Substitutions in a minibinder against archaeal NusA

A lone histidine sits in a loop of the target, the only aromatic side chain in a site otherwise rich in arginine, glycine and small aliphatic residues. The target is the transcription elongation factor NusA from Euryarchaeota, possibly a single domain of it. Every structure and every effect on binding described here is computed, and none is measured.

Target sequence: MKMPICDTCLKTNTLCKVCNEKLKRREITKLDIELARTLYSIDRDYKLGDITFKKSVESDGLIIMIVGKGDVGSTVGRGGKVIRVLRRKFNKRIRVVEDTDDLKKLVGELIHPARITGVNIVYPVSGDAINKIRVDKASKDKMPIDASVIENAVRKIIKKDIEIVFE

Starting binder: NQEDEDEFMSFEELQEKVYRFISREEFEEMMEQVRAMGGGGDEDYLYYYLYTFYLDYLDRLQQQQ

Predicted complex (target, then binder):
């Protein structure tokens, strides 16, 4: 397993000097540490394999875990074991996504089963570019997470402003 | 709820629960999308999306009371 904290910190209630400095610099969060330790605990009883957990973000009752390429299935485990444990522990909705810079892929994974129909970049006269994500209005009622929650989470993940529009 | 064993709901059992909320056509369209997004037909990847969809639907129903 590759985690955002070292093996010693995974196994104990303490943070070594190096990992504690990462926390102070905001390179990792307290949530990242708790998630990493929970994954380590689960792996002892349920072999999750050689997964990489990179970081997490939180947006109004949603936790998104960013994992290595091809690691989503292994991270959630057989029969969604990890999802059940995390939902019980944190009392929040859990999502697991691949680390990617493909905006359409990331948003598509989060809005499923709603469908993206287009992505446009708008350049306002002043201010940062806005990525408009056009979503099929007919699928809006199937969307599991409010658009604002997703917009905030995606901004934290890729550092880009997005706006979800239903049409 | 009194027995929190490590046994899992099978894919078939999960599918039967989801059919209570959406049509067969909607289910097939949803699963086709999941296969296209990633995992290459990975069973745990498919299960993950179906399971989280089910849980989120239950949460929404509770909020509509």
């Amino acid at each position: 397993m590759k985690m955002p904290i070292c093996d010693t910190c995974l196994k104990t209630n303490t943070l070594c000097k190096v990992c504690n400095e990462k926390l102070k610099r905001r390179e990792i969060t307290k949530l990242d540490i708790e998630l990493a330790r929970t994954l380590y605990s689960i792996d002892r009883d349920y072999k999750l394999g050689d997964i990489t957990f990179k970081k997490s973000v939180e947006s109004d009752g949603l936790i998104i875990m960013i994992v290595g390429k091809g690691d989503v299935g292994s991270t959630v485990g057989r029969g969604g074991k990890v999802i059940r444990v995390l939902r019980r522990k944190f009392n929040k909705r859990i999502r697991v996504v691949e680390d990617t810079d493909d905006l359409k892929k990331l948003v598509g994974e989060l809005i499923h089963p709603a469908r993206i129909t287009g992505v446009n970049i708008v350049y306002p006269v002043s201010g940062d570019a806005i990525n408009k994500i056009r979503v099929d209005k007919a699928s809006k009622d199937k969307m599991p997470i409010d658009a604002s929650v997703i917009e905030n989470a995606v901004r934290k993940i890729i550092k880009k402003d997005i706006e979800i529009v239903f049409e | 709820n009194q027995e929190d064993e490590d046994e899992f709901m099978s894919f078939e059992e999960l599918q039967e629960k989801v059919y209570r909320f959406i049509s067969r056509e909607e289910f097939e369209e949803m699963m086709e999308q999941v296969r296209a997004m990633g995992g290459g037909g990975d069973e745990d990847y498919l299960y993950y999306y179906l399971y989280t969809f089910y849980l989120d639907y239950l949460d929404r129903l509770q909020q509509q009371q």

The 65-residue binder meets the target mainly through its second and third helices. Each step makes substitutions in the running best, which begins as the starting binder.

Step 1 is Y48R+D56P, both in the third helix. Tyr48 lies against the target's Val72, Val76, Ile83, Arg95 and Val96, hydrogen-bonding to the Val96 backbone. Asp56 forms a salt bridge with the target's Arg95 and touches Pro144. The pair, placed in the running best, shifts predicted binding very unfavorably. No reliable complex emerges. A charge on a hydrophobic patch and a proline within a helix are both plausible causes.

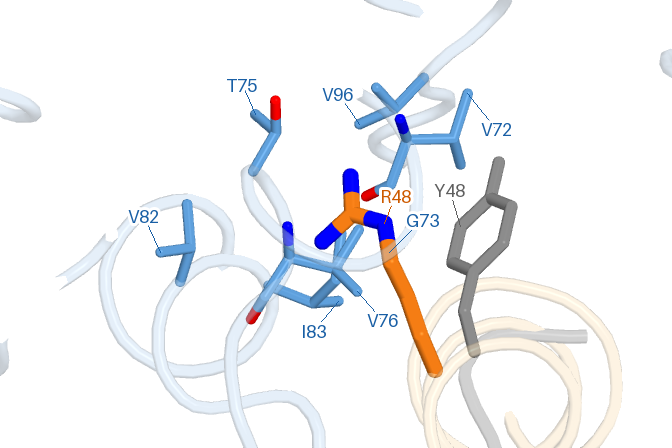
Y48R laid onto the earlier pose near the target's Val72, Val76, Ile83 and Val96, with the old side chain gray, the new one orange and target residues blue. In every panel, a dashed line is a polar contact in that particular model; only those that persist from model to model count as bonds in the text.

Step 2 is E7P, at a loop glutamate that only grazes the target's Arg84. The variant's predicted affinity comes out about even with the running best. Proline makes the same faint contact, so this position seems to contribute little. The substitution is not kept.

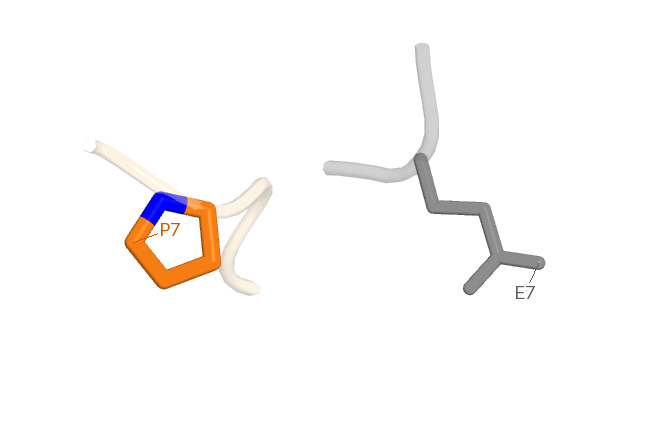
E7P, with no target residue close enough to be drawn.

Step 3 is D6M+Y48E. Asp6, in a loop, has no lasting target contact, while Tyr48 covers the patch around the target's Val76 and Ile83. Computed affinity turns out far lower. The binder finds no dependable placement. Contacts make position 48 the likelier cause, though the pair cannot establish that.

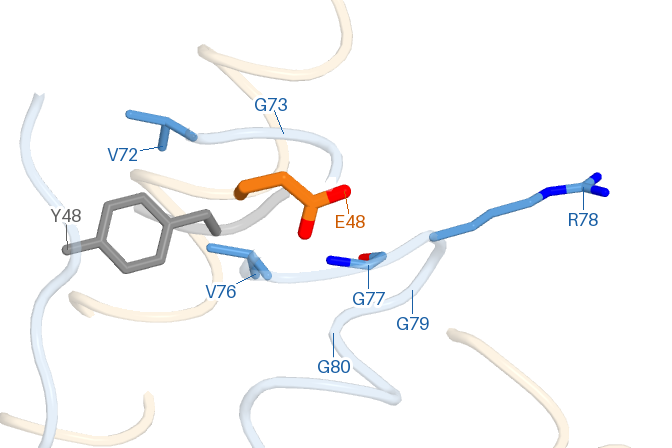
Y48E near the target's Val72, Val76 and the loop from Gly77 to Gly80.

Step 4 is E7A+Q33L. Glu7 brushes the target's Arg84. Gln33, in the second helix, rests on the target's His112 and Arg115 and hydrogen-bonds to the Pro113 backbone. Together they are a large predicted loss for binding. The model cannot dock the variant with confidence, perhaps because leucine has no amide to offer the target backbone.

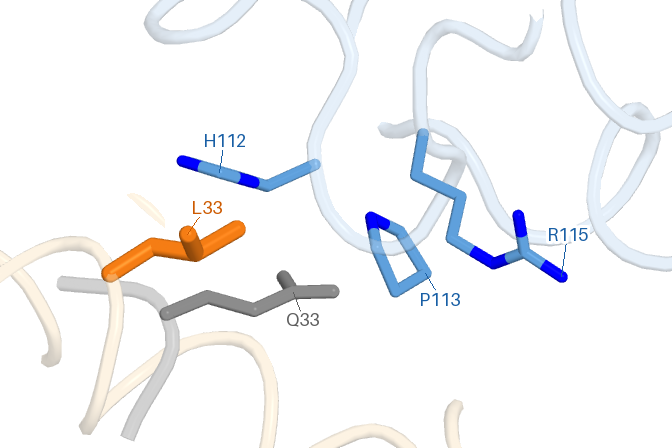
Q33L beside the target's His112, Pro113 and Arg115.

Step 5 is I22Y, at a loop isoleucine with no persistent target contact. The variant's modelled interface binds worse. Tyr22 reaches the target's Lys142 and the binder's Met37 meets Glu109, but Gln33 loses its hydrogen bond to Pro113. The larger ring may nudge the second helix, costing more than the added contacts return.

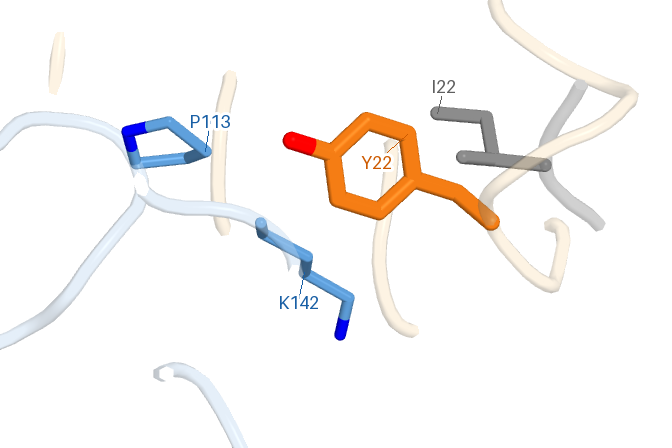
I22Y with the target's Pro113 and Lys142.

Step 6 is Y48E alone, replacing the ring that spans the target's Val72, Val76 and Ile83 and bonds to the Val96 backbone. Carrying it, the binder is predicted to be severely impaired. No credible pose remains, so this substitution suffices to explain step 3. Glutamate probably cannot cover the nonpolar surface, and burying its charge is costly.

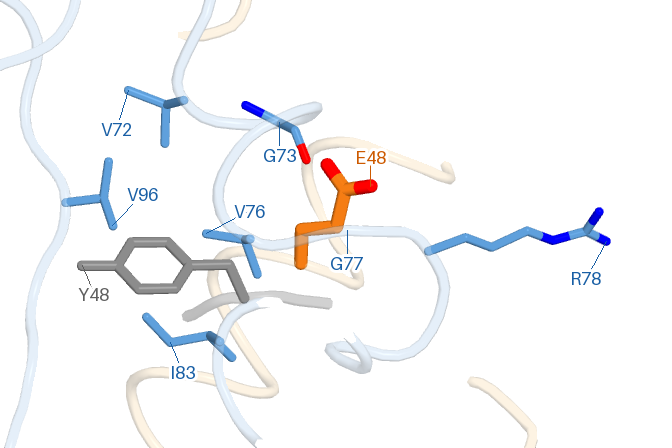
Y48E among the target's Val72, Val76, Ile83 and Val96.

Step 7 is M37F+D59S. Met37, in the second helix, leans on the target's His112, and Asp59, in the third, pairs with Arg87. These substitutions move computed binding sharply in the unfavorable direction. The complex is too uncertain to read contacts from. A rigid ring may crowd the histidine, or the missing charge pair may matter, and the two are not separated.

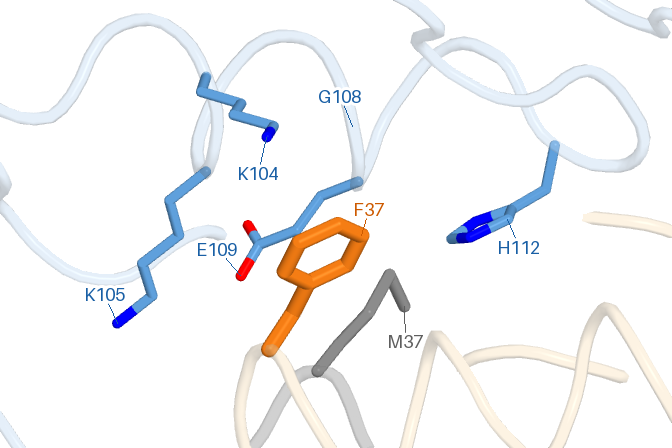
M37F near the target's Gly108, Glu109 and His112.

Step 8 is E26D+L55Q. Glu26, in the second helix, just reaches the target's Lys142, and Leu55, in the third, lies along Arg87. Predicted affinity comes out behind the running best. Asp26 gains a salt bridge with Lys142 and Gln55 still touches Arg87. Elsewhere Asp56 pairs with the target's Arg87 and Met37 meets Gly108 and Glu109, while Gln33 again loses its bond to Pro113. That loss, or added polarity at 55, may outweigh the new salt bridges.

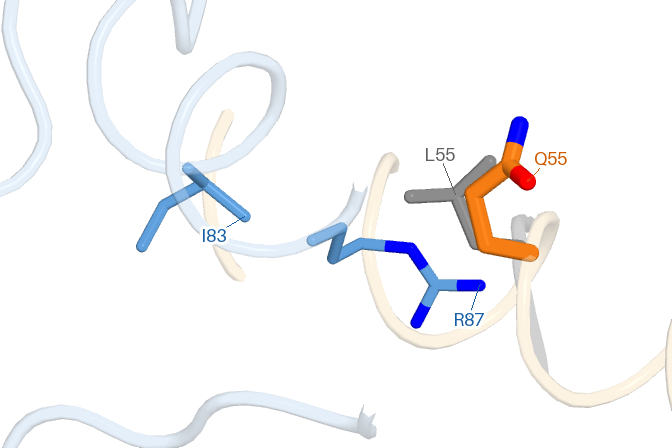
L55Q beside the target's Ile83 and Arg87.

Step 9 is D44N, in the third helix, where the aspartate touches the target's Gly73 and forms a salt bridge with Arg78. Affinity is computed to be higher. Asn44 gives up the salt bridge, hydrogen-bonds to the Gly73 backbone and sits against Gly73 and Gly77. The binder's Asp56 also pairs with the target's Arg93, while Tyr48 leaves Arg95. Glycines leave their backbone exposed, which probably suits a neutral amide able to donate a hydrogen bond. D44N enters the running best.

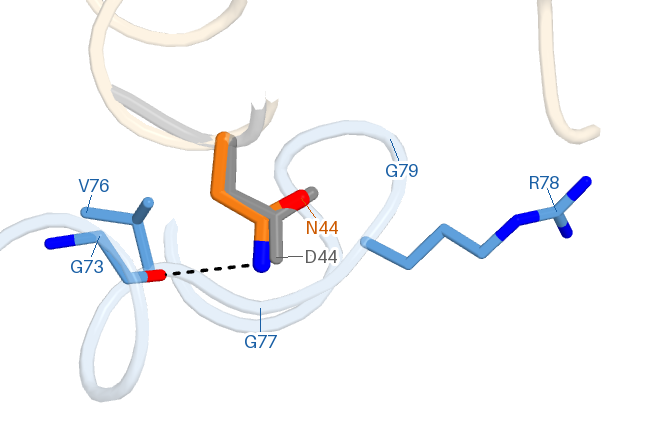
D44N against the target's Gly73, Gly77 and Arg78.

Step 10 is F8R+Y45W. Phe8, in a loop, rests on the target's Arg78 and Gly79, and Tyr45, in the third helix, on Val72. The pair is a heavy loss for predicted binding. No trustworthy arrangement results. Arginine may be repelled by the basic site, or tryptophan may be too bulky beside Val72.

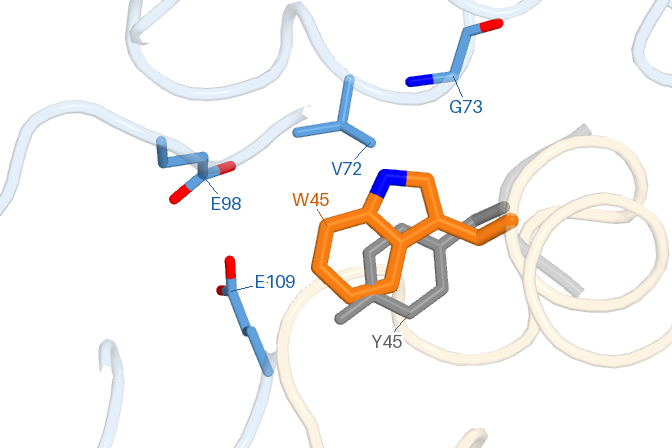
Y45W near the target's Val72, Gly73, Glu98 and Glu109.

Step 11 is E7A alone, at the glutamate that skims the target's Arg84. The modelled interface binds essentially no differently. Alanine keeps the marginal contact and is not carried forward. This points to Q33L as the trouble in step 4, although the background now includes Asn44.

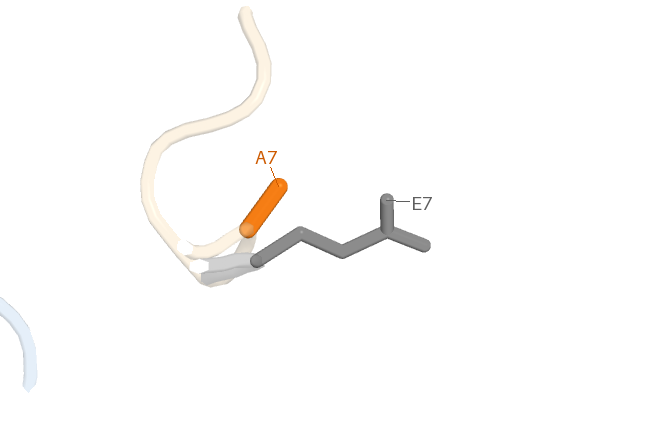
E7A, with no target residue near enough to show.

Step 12 is M30A, in the second helix, where methionine lies across the target's His112 and Pro113. With it, the binder is expected to bind far more weakly than the running best. The model settles on no convincing complex. A methyl group is probably too short to cover those rings, and may also weaken the binder's own packing.

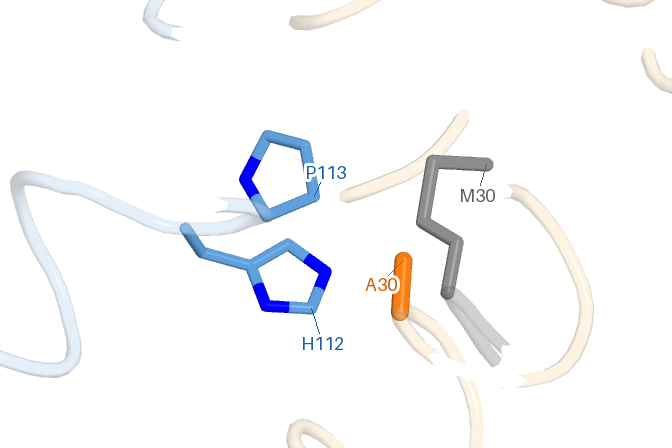
M30A facing the target's His112 and Pro113.

Step 13 is N44R+Y48L. Asn44 bonds to the target's Gly73 backbone and touches Gly77, while Tyr48 contacts Val72, Val76, Ile83 and the Val96 backbone. Placed in the running best, they shift predicted binding steeply downward. The pose becomes unreliable. Leucine is hydrophobic but lacks tyrosine's reach and hydroxyl, and arginine brings bulk and positive charge near the target's Arg78. Either could be responsible.

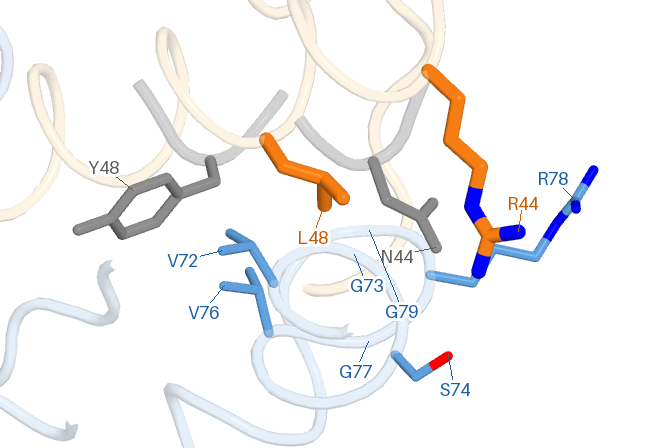
Y48L and N44R near the target's Val72, Gly73, Val76 and Arg78.

Step 14 is F8E, replacing the loop ring that sits on the target's Arg78 and Gly79. Computed affinity comes out roughly level. Glu8 touches Gly79 and Arg84, so a ring appears unnecessary here, though an acid's tolerance beside arginines says little about the basic residue in step 10. Phe8 stays.

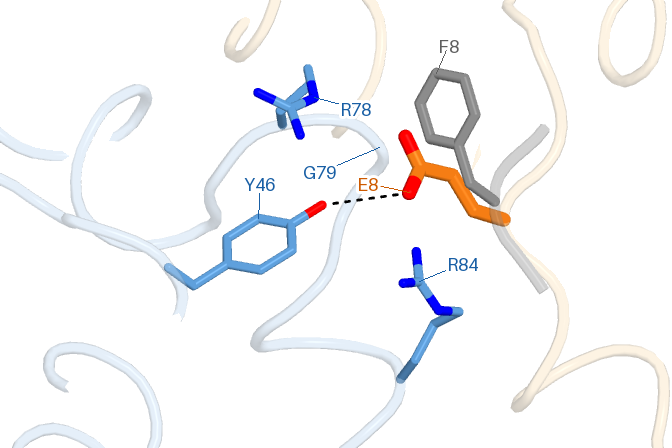
F8E near the target's Arg78, Gly79 and Arg84.

Step 15 is V34A+L55V. Val34, in the second helix, touches the target's His112, and Leu55 rests on Arg87. Predicted affinity turns out higher. Ala34 has no stable target contact, while Val55 stays on Arg87. Among other binder residues, Met37 moves from His112 to Gly108, Ile22 reaches Lys142 and Tyr48 regains Arg95, while Phe8 leaves Arg78 and Asp56 leaves Arg93. Smaller side chains may let the helices settle differently, but neither substitution can be credited alone. Both join the running best.

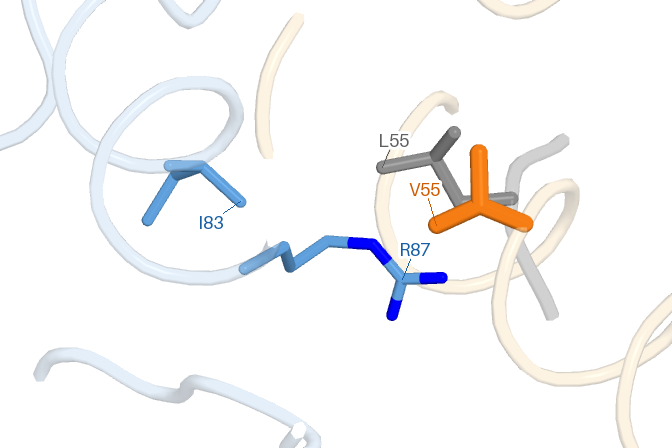
L55V beside the target's Ile83 and Arg87.

Step 16 is T52L, in the third helix, where threonine lies against the target's Arg95 and hydrogen-bonds to His112. It is a loss for modelled binding. Leu52 keeps Arg95 but cannot make the hydrogen bond. The binder's Tyr49 trades its backbone bond with His112 for a bond to the Glu109 backbone, Met37 returns to His112, and Ile22 and Tyr48 lose Lys142 and Arg95, respectively. A small hydroxyl seems to suit the histidine better than extra bulk.

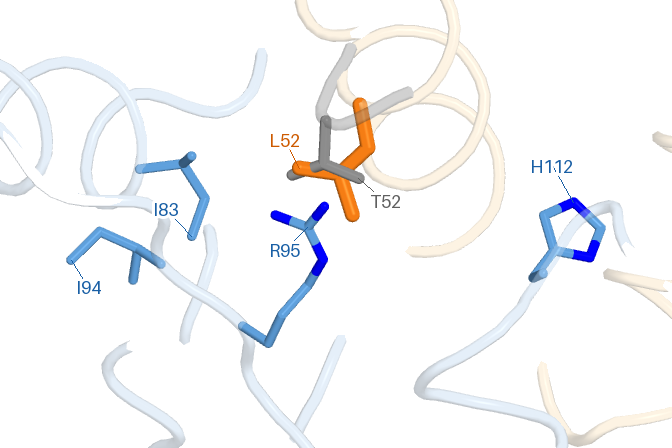
T52L among the target's Ile83, Ile94, Arg95 and His112.

Step 17 is V55P, at the valine resting on the target's Arg87. The interface is predicted to bind far worse. No well-defined complex survives. Proline lacks a backbone amide hydrogen and likely distorts the helix that carries most of the interface.

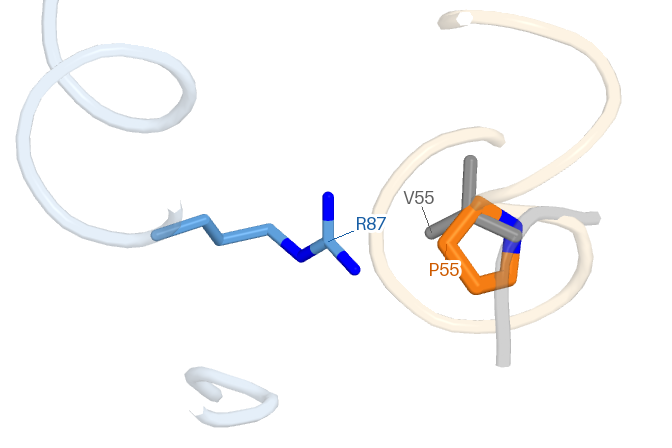
V55P next to the target's Arg87.

Step 18 is F21M, in the first helix, where the ring only glances the target's Lys142. Carrying it, the binder is impaired in computed binding. Met21 holds no target contact, and the binder's Ile22, Met37 and Tyr48 lose Lys142, Gly108 and Arg95, respectively. Glu29 gains the target's Arg115, Tyr49 gains Pro113 and Asp56 gains Arg93. These scattered changes offer no clear explanation, though Phe21 may support the binder's fold.

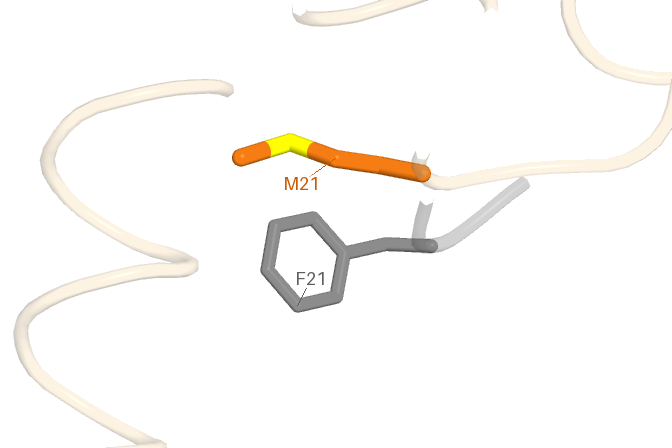
F21M, with no target residue within drawing range.

The overall best carries V34A+D44N+L55V. It has a confidently modelled interface and is predicted to bind far better than the start.

Final binder: NQEDEDEFMSFEELQEKVYRFISREEFEEMMEQARAMGGGGDENYLYYYLYTFYVDYLDRLQQQQ

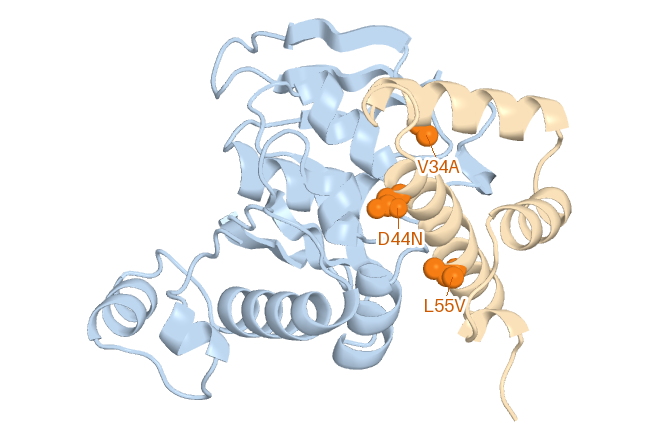
The final complex, with the target pale blue, the binder pale orange and the substituted side chains as orange spheres.

The predictions favor an intact third helix with tyrosine at 48, covering the target's Val76 and Ile83 and bonding to the Val96 backbone. They favor a neutral amide at 44 against Gly73 and Gly77. Around the target's His112 loop, they favor a long nonpolar side chain at 30, a small hydroxyl at 52 and probably glutamine at 33. Small nonpolar residues at 34 and 55 are favored as a pair. The binder's Tyr45, Tyr47, Tyr49, Tyr51 and Phe53 supply further packing, and Asp56 and Asp59 meet the target's Arg87 and Arg95, though none of these is tested alone.

Positions 7 and 8 appear tolerant. The predictions disfavor glutamate at 48, proline in the third helix, alanine at 30, leucine at 52, tyrosine at 22 and methionine at 21. Despite the target's many arginines, added salt bridges do not reliably raise predicted affinity, and close packing with well-placed hydrogen bonds seems to count for more.